Mutating a nanobody against an ester cyclase from Cytophagales

The target, an ester cyclase or possibly one domain of it: MSQLKKNKAFIIEYFNALSGQEKTREKLEKYCADPRLINYVMFIDSVFPKYEVYVEELLAEDDKVIVRVRFRGMHEGELMGFPPTHKWVEYPFVVRYQIMNNKIVHSWVIADNLVLAEAVGMKGIPPKTKI

The starting binder, a 120-residue nanobody: EVQLVESGGGLVQPGGSLRLSCAASGFTRKYYVQAWFRQAPGKEREFVAESFGGGNTAYGASVVGRFTMSRDDSKNTVYLQMNSLRAEDTAVYYCAARRPGFFGDAEDYWGQGTLVTVSS

Predicted structure:
Amino acid sequence: MSQLKKNKAFIIEYFNALSGQEKTREKLEKYCADPRLINYVMFIDSVFPKYEVYVEELLAEDDKVIVRVRFRGMHEGELMGFPPTHKWVEYPFVVRYQIMNNKIVHSWVIADNLVLAEAVGMKGIPPKTKI
Amino acid sequence: EVQLVESGGGLVQPGGSLRLSCAASGFTRKYYVQAWFRQAPGKEREFVAESFGGGNTAYGASVVGRFTMSRDDSKNTVYLQMNSLRAEDTAVYYCAARRPGFFGDAEDYWGQGTLVTVSS
Repeated sequence: MSQLKKNKAFIIEYFNALSGQEKTREKLEKYCADPRLINYVMFIDSVFPKYEVYVEELLAEDDKVIVRVRFRGMHEGELMGFPPTHKWVEYPFVVRYQIMNNKIVHSWVIADNLVLAEAVGMKGIPPKTKI
Repeated sequence: EVQLVESGGGLVQPGGSLRLSCAASGFTRKYYVQAWFRQAPGKEREFVAESFGGGNTAYGASVVGRFTMSRDDSKNTVYLQMNSLRAEDTAVYYCAARRPGFFGDAEDYWGQGTLVTVSS
């Protein structure tokens, strides 16, 4: 199996292991060596407990995998000072993973902050959205 | 105008301690992910610590167990307590902040840095 196929399968396995499940540090450390990614995933899980993530498309080249993802979660926690709305939120995002030694070592995420803000009842758009 | 200003850097002996502060003006810090980075001469910038608030703090592998980050959102300030300092901790230390929904190389604001030198 090519390394590109192995990297794709690894990312699919990672998403399958976490989607709809509690995001514990132990579970995340099986796939991730990047403490920033672990902290981010656990934070989002505190806002949307057991959130679901669905791979819609993925591409691999070299040691990188780019994934188009559909997020689905119930807004049950506080997000940056905004109380929970108790509504389902669906939100697309794109993430690029870098994989070394069968671990995610770096990630880069771009998401539409307008969609996130509207979904969780935030008024006012964060001023920096980068493409 | 948004500003982040680090303070508390200086010369310290190996095994010593320093506490860095980062004061913010021009924005409400509590709505941002707060972070510390460092850069030694000739090296790439290295992640040190970040906090989403609510006790969710991550540390870089080279500093975990020795450094502690804290936030005082009422004072618009973050702190980095650095214990058991080593020569390899010598660097310029930067505080940073970013909005949620971005990750990796996406810090919105950076301070100018404070120099920490660990030397006997």

The site centered on a helical stretch of the target that presented Pro35, Arg36, Asn39, Tyr40 and Phe43. The binder's CDR2 lay along this stretch, with Glu50 forming a salt bridge to Arg36 and Phe52 resting against Asn39, Tyr40 and Phe43. From CDR3, Glu107 also paired with Arg36, and Phe103 made a backbone hydrogen bond to the target's Val109. Other CDR1 and CDR3 residues reached the target loops around Met80 and Pro126. Residues are numbered sequentially along each chain, not by an antibody scheme, and all mutations were in the binder.

All structures and outcomes here came from computation, and none was measured at the bench. Each step was made on the current lead, the best design up to that point, and compared with it.

Step 1 combined Ala58Leu, Phe102Pro and Gly104Leu, and gave a large predicted loss. Ala58 had sat against the target's Pro35 and Asn39, while the two CDR3 residues had only grazed the target. The variant could not be placed reliably. Leucine may have crowded the helix, or proline and the loss of glycine may have distorted CDR3, but the causes could not be separated.

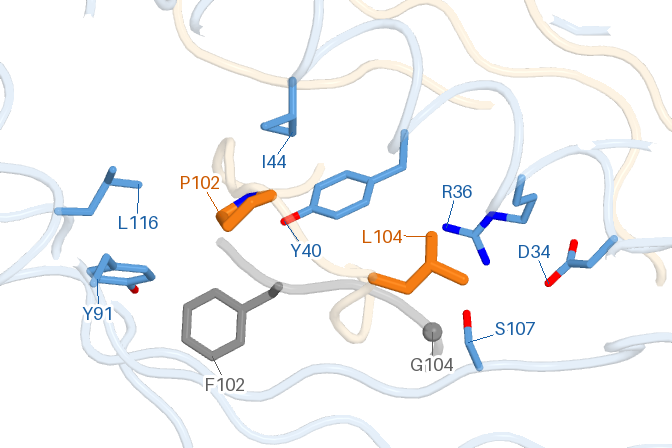
Phe102Pro and Gly104Leu overlaid on the earlier pose near the target's Arg36, Tyr40 and Ser107, with old side chains gray, new ones orange and target residues blue. These views use one predicted model apiece and draw its polar contacts as dashes; some don't hold up in repeat predictions, and the text doesn't count them.

Step 2 introduced Arg29Ile, Thr57Ile and Phe102Ile, with no predicted change. Position 29 stayed clear of the target, position 57 still brushed the target's Asn39, and position 102 kept a light touch on its Asn113. These peripheral side chains seemed to contribute little, and the starting design remained the current lead.

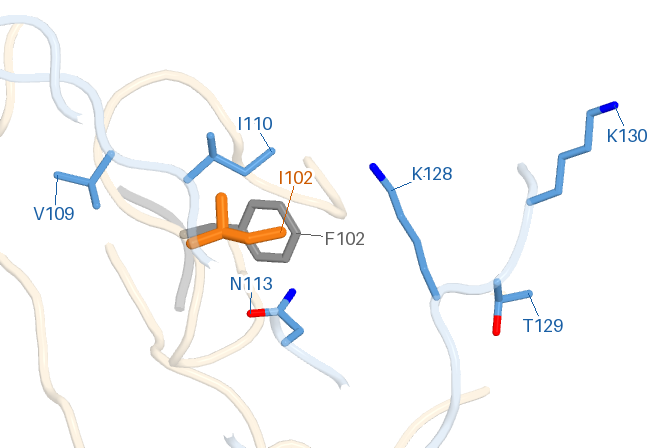
Phe102Ile with the target's Val109, Ile110 and Asn113.

Step 3, Arg98Ile, was disfavored by the calculation. Arg98 had lain close to the target's Arg36, so isoleucine removed a like-charge pairing, but it made no lasting contact of its own. The binder shifted. Its Phe103 met the target's Met122 but lost both packing and hydrogen bonding with Val109, and its Glu107 lost the salt bridge to Arg36. Those losses probably outweighed any relief of repulsion.

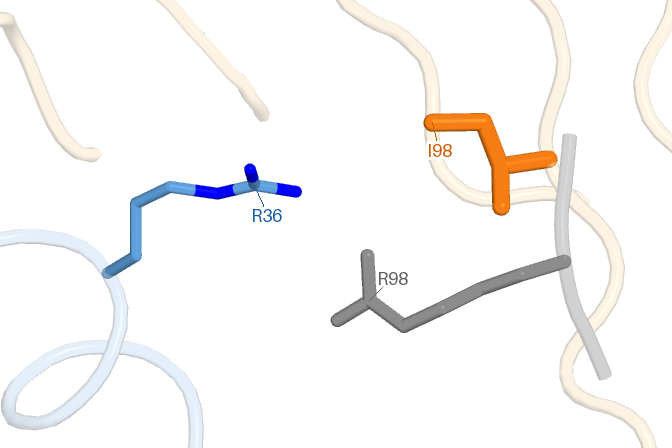
Arg98Ile beside the target's Arg36.

In step 4, Gly53Thr left the design about as likely to bind, by the model. Glycine had made no steady contact, and threonine only skimmed the target's Phe43. As the pose moved, the binder's Pro100 met Phe43 and its Phe102 reached the target's Leu79 and Asn113, while Phe103 let go of Val109. The exchange appeared even, and the mutation was not kept.

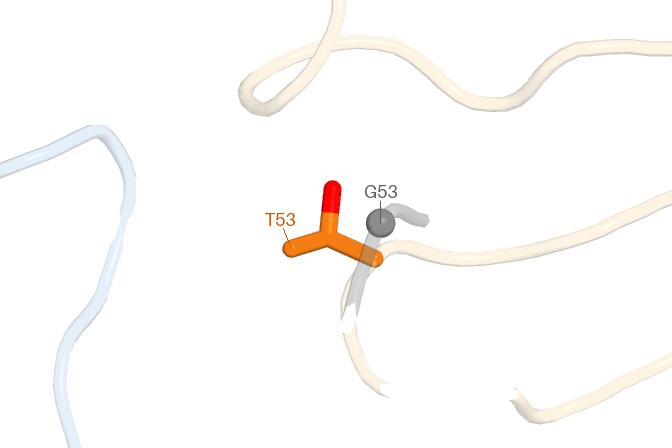
Gly53Thr, with no target residue near enough to draw.

Step 5 tried Arg99Tyr, and the calculation was indifferent. Arginine had lain against the target's Pro126 and Pro127, whereas tyrosine lay against Met80 and Pro126. The pose shifted and the binder's Phe103 lost its hydrogen bond to Val109. An aromatic ring suits such nonpolar neighbors, but here it seemed only to trade one contact for another.

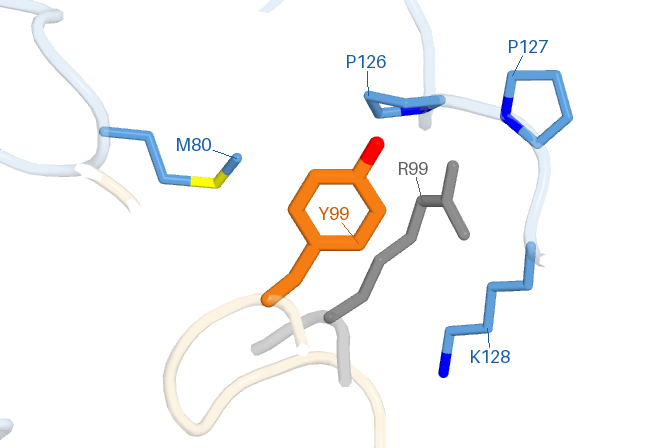
Arg99Tyr among the target's Met80, Pro126, Pro127 and Lys128.

Step 6, Pro100Lys, produced a predicted gain. Proline had rested on the target's Met80, and lysine instead lay against Phe43, as its long hydrocarbon stem allows. In the shifted pose, the binder's Lys30 formed a salt bridge with the target's Glu78, Tyr31 hydrogen-bonded to the same glutamate, and Arg99 took over the contact with Met80. Ala58 lost its packing on Asn39, and Phe103 its hydrogen bond to Val109. Removing proline may have freed CDR3 to settle differently. This variant became the current lead.

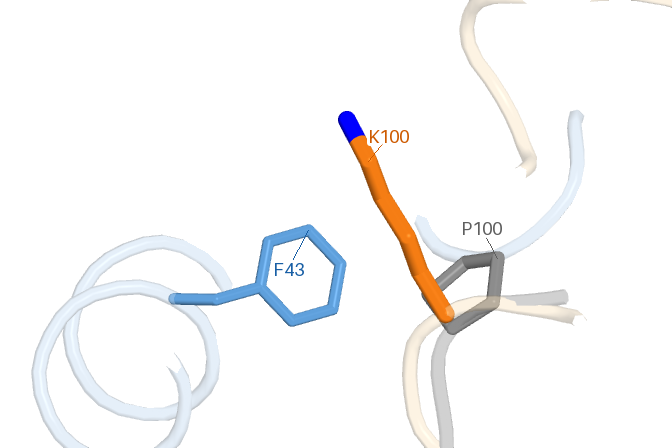
Pro100Lys at the target's Phe43, with the old binder overlaid on the new pose.

With Glu50Ser in step 7, the design was far less likely to bind, by the model. Glu50 had both packed against the target's Arg36 and paired with its charge, and the serine variant had no dependable pose. Serine is short and neutral, so it could supply neither the reach nor the charge. This single mutation suggested that the salt bridge anchored the interface.

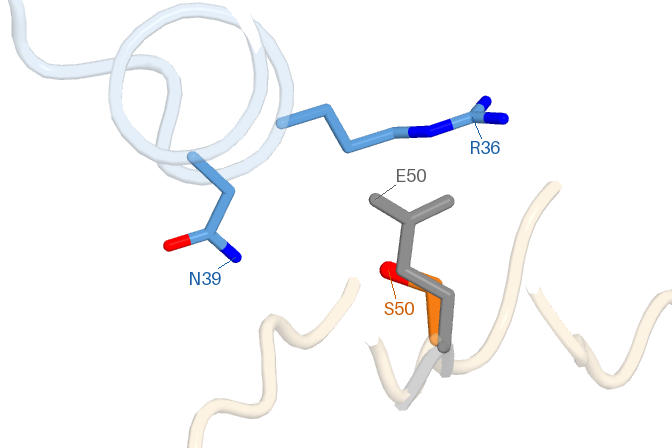
Glu50Ser overlaid on the earlier pose beside the target's Arg36 and Asn39.

Step 8 brought together Phe52Ile, Gly101Gln and Tyr109Thr, for a large predicted loss. Phe52 had covered the target's Asn39, Tyr40 and Phe43, and the binder's Tyr109 had rested on the target's Thr129. Gly101 had sat lightly against a largely nonpolar patch that included Tyr40, Phe43 and Leu116, where glutamine may not have fitted. No convincing complex emerged, and no one mutation could be blamed.

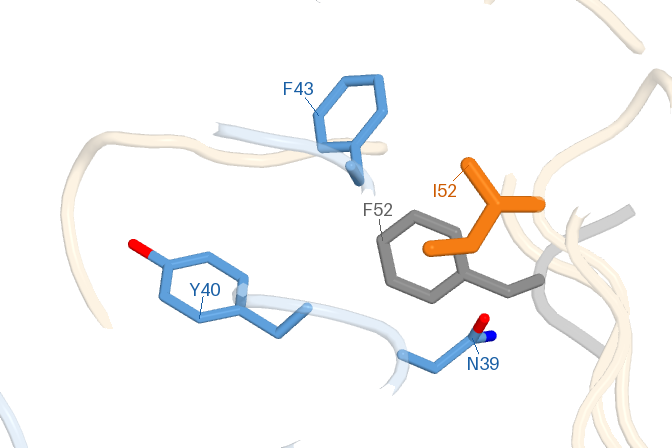
Phe52Ile with the target's Asn39, Tyr40 and Phe43.

Step 9, Phe103Leu, was neutral in the calculation. Leucine preserved the packing on the target's Tyr40 and Val109 and the backbone hydrogen bond to Asn113, giving up only Ala111. A smaller hydrophobic side chain apparently served as well as the ring in this pose. The current lead kept Phe103.

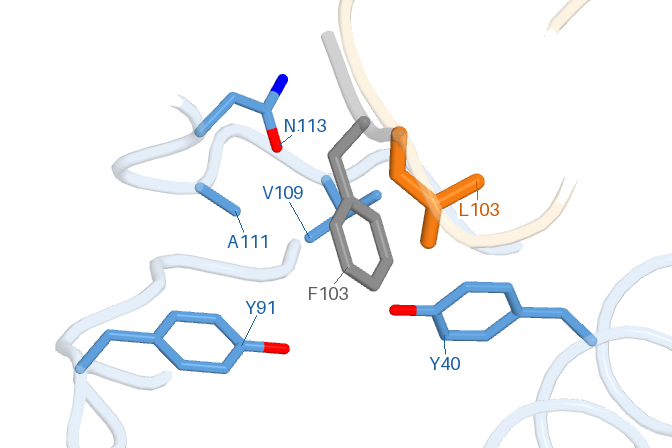
Phe103Leu among the target's Tyr40, Val109, Ala111 and Asn113.

Step 10, Asn56Phe, was favored by the calculation. Asparagine had hydrogen-bonded to the target's Arg25. Phenylalanine instead spread across Met42, Phe43 and Ser46, and its backbone hydrogen-bonded to Asn39. The binder's Thr57 also gained a backbone hydrogen bond to Asn39, and Ala58 packed there again, although Tyr31 lost the target's Glu78 and Gly81, and Arg99 lost Met80. The ring probably covered a hydrophobic face of the helix and seated the neighboring backbone against it. Phe56 joined Lys100 in the current lead.

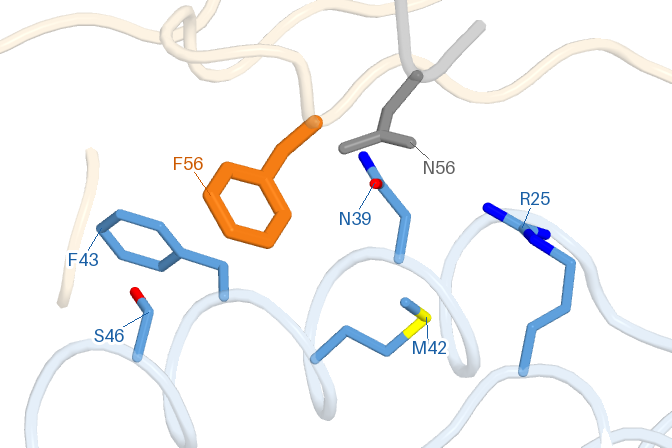
Asn56Phe with the target's Arg25, Asn39, Met42, Phe43 and Ser46.

Step 11 made Thr57Pro and gave a predicted loss. The backbone hydrogen bond from position 57 to the target's Asn39 disappeared, and the adjacent Phe56 came away from Met42, Phe43 and Ser46. Renewed contacts with the target's Met80 and Gly81 did not compensate. Proline lacks an amide hydrogen and restricts the chain, and since isoleucine had been tolerated here earlier, the problem probably lay in the backbone.

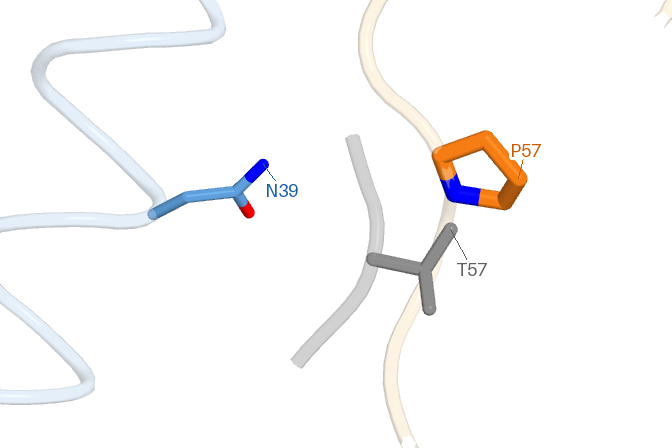
Thr57Pro beside the target's Asn39.

Step 12, with Glu50Met, Gly101Leu and Phe102Tyr, was strongly disfavored by the calculation, which found no trustworthy pose. Methionine has glutamate's reach but no charge to offer the target's Arg36. That fitted the result with serine, although leucine might also have crowded Tyr40, Phe43 and Leu116 on the target. Phe102 had made only glancing contacts, and the effect of its new hydroxyl was unknown.

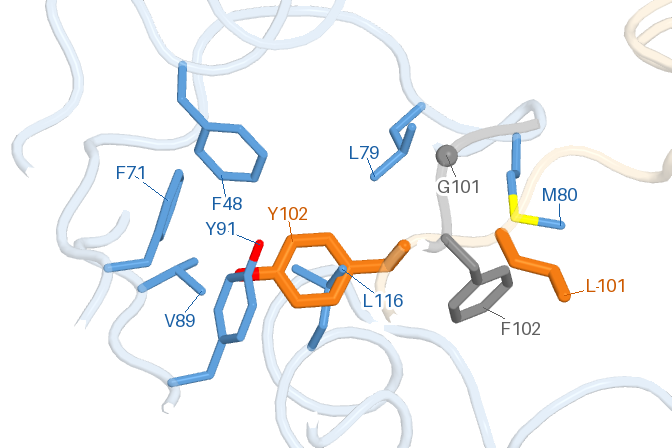
Gly101Leu and Phe102Tyr overlaid on the earlier pose near the target's Leu79, Met80, Tyr91 and Leu116.

Glu50Trp, Phe56Met and Arg98Gln in step 13 made the design much less likely to bind, by the model. The variant had no reliable placement. It lacked both the acid that had paired with the target's Arg36 and the ring that had covered Met42, Phe43 and Ser46. Either absence could have mattered, and removing the positive charge at position 98 did not rescue the combination.

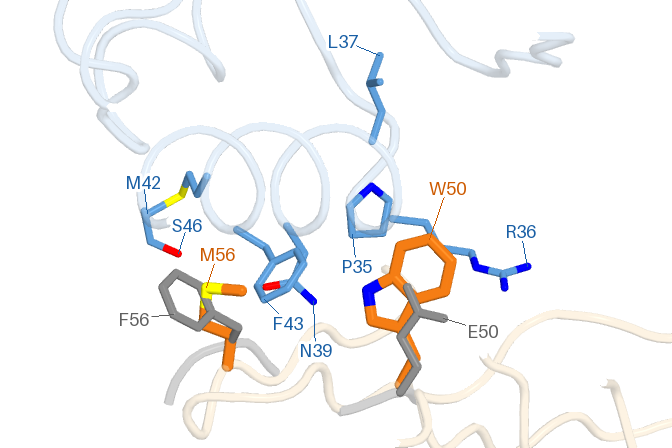
Glu50Trp and Phe56Met overlaid on the earlier pose along the target's Arg36, Asn39, Met42 and Phe43.

Step 14 combined Phe52Ile, Arg98Glu and Gly104Tyr, and brought a predicted gain. Ile52 held on to the target's Asn39 and Phe43 but not Tyr40, while neither Glu98 nor Tyr104 made a steady contact. The pose shifted, giving Glu50 a hydrogen bond to Asn39 and breaking the contacts of the binder's Tyr31 with Met80 and its Tyr109 with Thr129. Reversing the charge near the target's Arg36 may have helped, though merely removing it in step 3 had not, and no mutation could be credited alone. Ile52 was evidently tolerable here, which cast suspicion on its partners in step 8. All three were carried into the current lead.

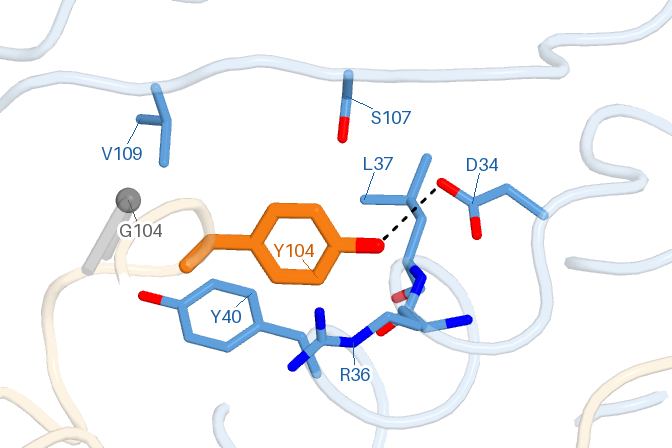
Gly104Tyr near the target's Asp34, Arg36, Leu37 and Tyr40.

Step 15, Ala35Trp, resulted in a large predicted loss. The binder's Ala35, in CDR1, had only just reached the target's Arg36, and with tryptophan the complex could not be modelled with confidence. So large a ring probably intruded on the arginine's space or disturbed the nanobody's own packing.

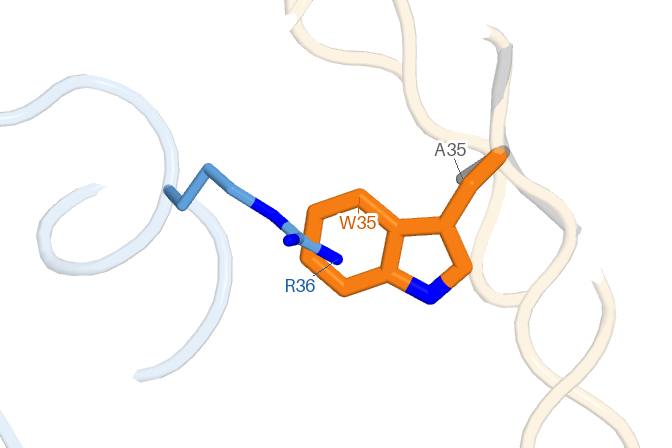
Ala35Trp overlaid on the earlier pose beside the target's Arg36.

In step 16, Phe27Trp, Phe56Leu and Arg99Met were heavily disfavored by the calculation. Position 27 stayed away from the target. Leu56 kept the backbone hydrogen bond to the target's Asn39 and the contact with Phe43, but did not reach Met42 or Ser46. Met99 could not make arginine's hydrogen bond to the backbone of the target's Pro126. As the binder moved, its Thr57 lost the bond to Asn39 and its Tyr31 left the target's Phe82. The changes at 56 and 99 were both plausible causes.

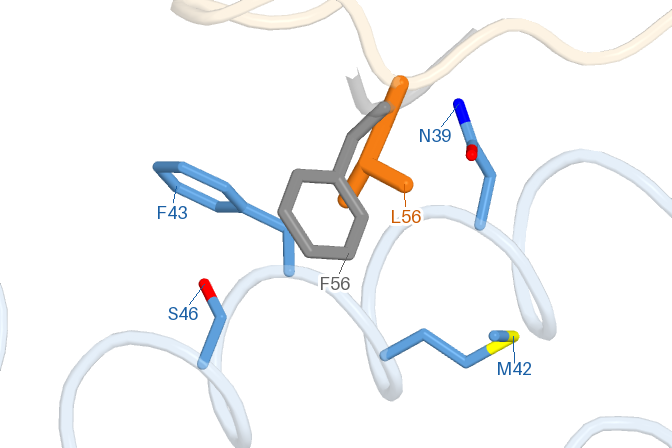
Phe56Leu against the target's Asn39, Met42, Phe43 and Ser46.

Step 17 applied Gly53Thr to the current lead, and the design became far less likely to bind, by the model. Threonine again only skimmed the target's Phe43, and the pose shifted so that the binder's Tyr31 exchanged Phe82 for Met80 and Gly81. These contacts did not explain so large an effect. The mutation had been neutral in step 4, so glycine's flexibility may have mattered more once Ile52 and Phe56 flanked it.

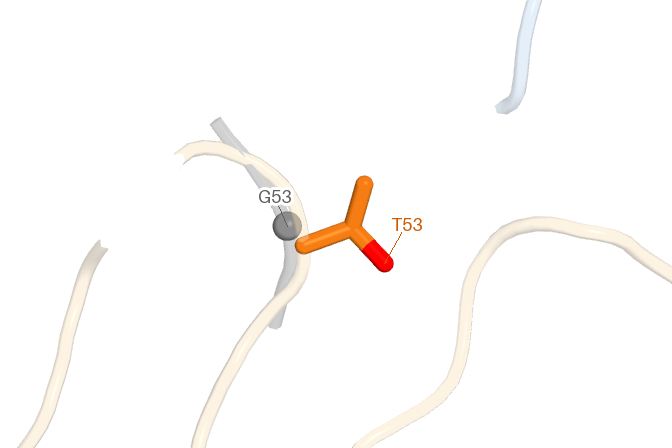
Gly53Thr, shown without target residues because none lies close enough.

Step 18 introduced Lys30Arg, Phe102Leu and Phe103Leu, and the result was a large predicted loss with no credible pose. Phe102 had by then been resting on the target's Leu79, while Lys30 and Phe103 had only brushed Met80 and Asn113, respectively. Aliphatic residues had been tolerated separately at 102 and 103 in earlier designs, so the changed pose or the combination may have been responsible.

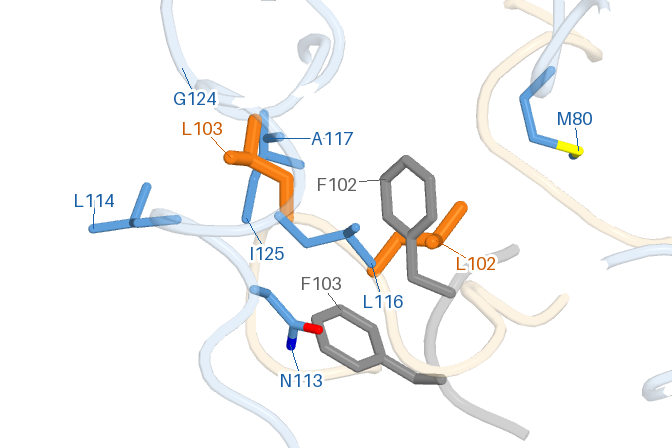
Phe102Leu and Phe103Leu overlaid on the earlier pose near the target's Met80, Asn113 and Leu116.

The best design overall was the one from step 14, carrying Phe52Ile, Asn56Phe, Arg98Glu, Pro100Lys and Gly104Tyr. It showed a large predicted gain over the start, and its interface was modelled with confidence.

The final sequence: EVQLVESGGGLVQPGGSLRLSCAASGFTRKYYVQAWFRQAPGKEREFVAESIGGGFTAYGASVVGRFTMSRDDSKNTVYLQMNSLRAEDTAVYYCAAERKGFFYDAEDYWGQGTLVTVSS

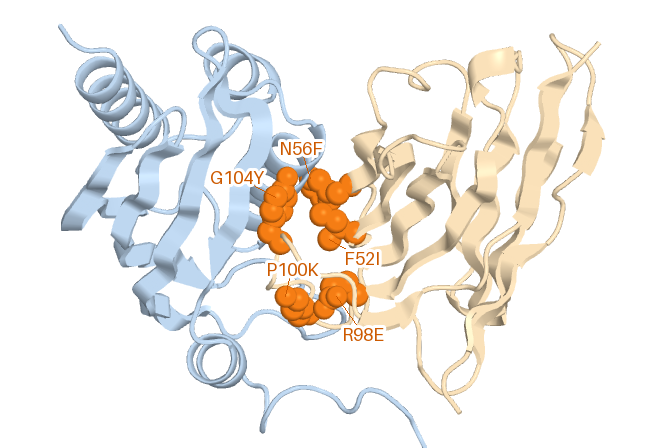
The final complex, with the target pale blue, the binder pale orange and the side chains that differ from the start as orange spheres.

The predictions favored a binder that gripped the target helix from Pro35 to Ser46, mainly through CDR2. The target's Arg36 called for an acidic partner, supplied by Glu50, with the framework's Phe47 packed alongside. The face formed by Met42, Phe43 and Ser46 favored a broad hydrophobic ring at binder position 56. The target's Asn39 took hydrogen bonds from Glu50 and from the backbone at 56 and 57, with a hydrophobic residue at 52 and a small alanine at 58 packed against it.

The target's loops offered further holds: Phe82 and Pro126 for the binder's Tyr31, the Pro126 backbone for Arg99, Leu79 for Phe102, and Thr129 for Val2. Lysine was favored over proline at 100, although it was not among the main final contacts, and Glu98 and Tyr104 were supported only as part of a combination.

The calculations argued against removing the acid at 50, placing proline at 57 or putting a bulky residue at 35. Less certainly, they argued against losing the ring at 56 or enlarging Gly101, changes made only alongside others. Threonine at 53 was acceptable early and strongly disfavored later, so a mutation tolerated in one design needed checking again in the next.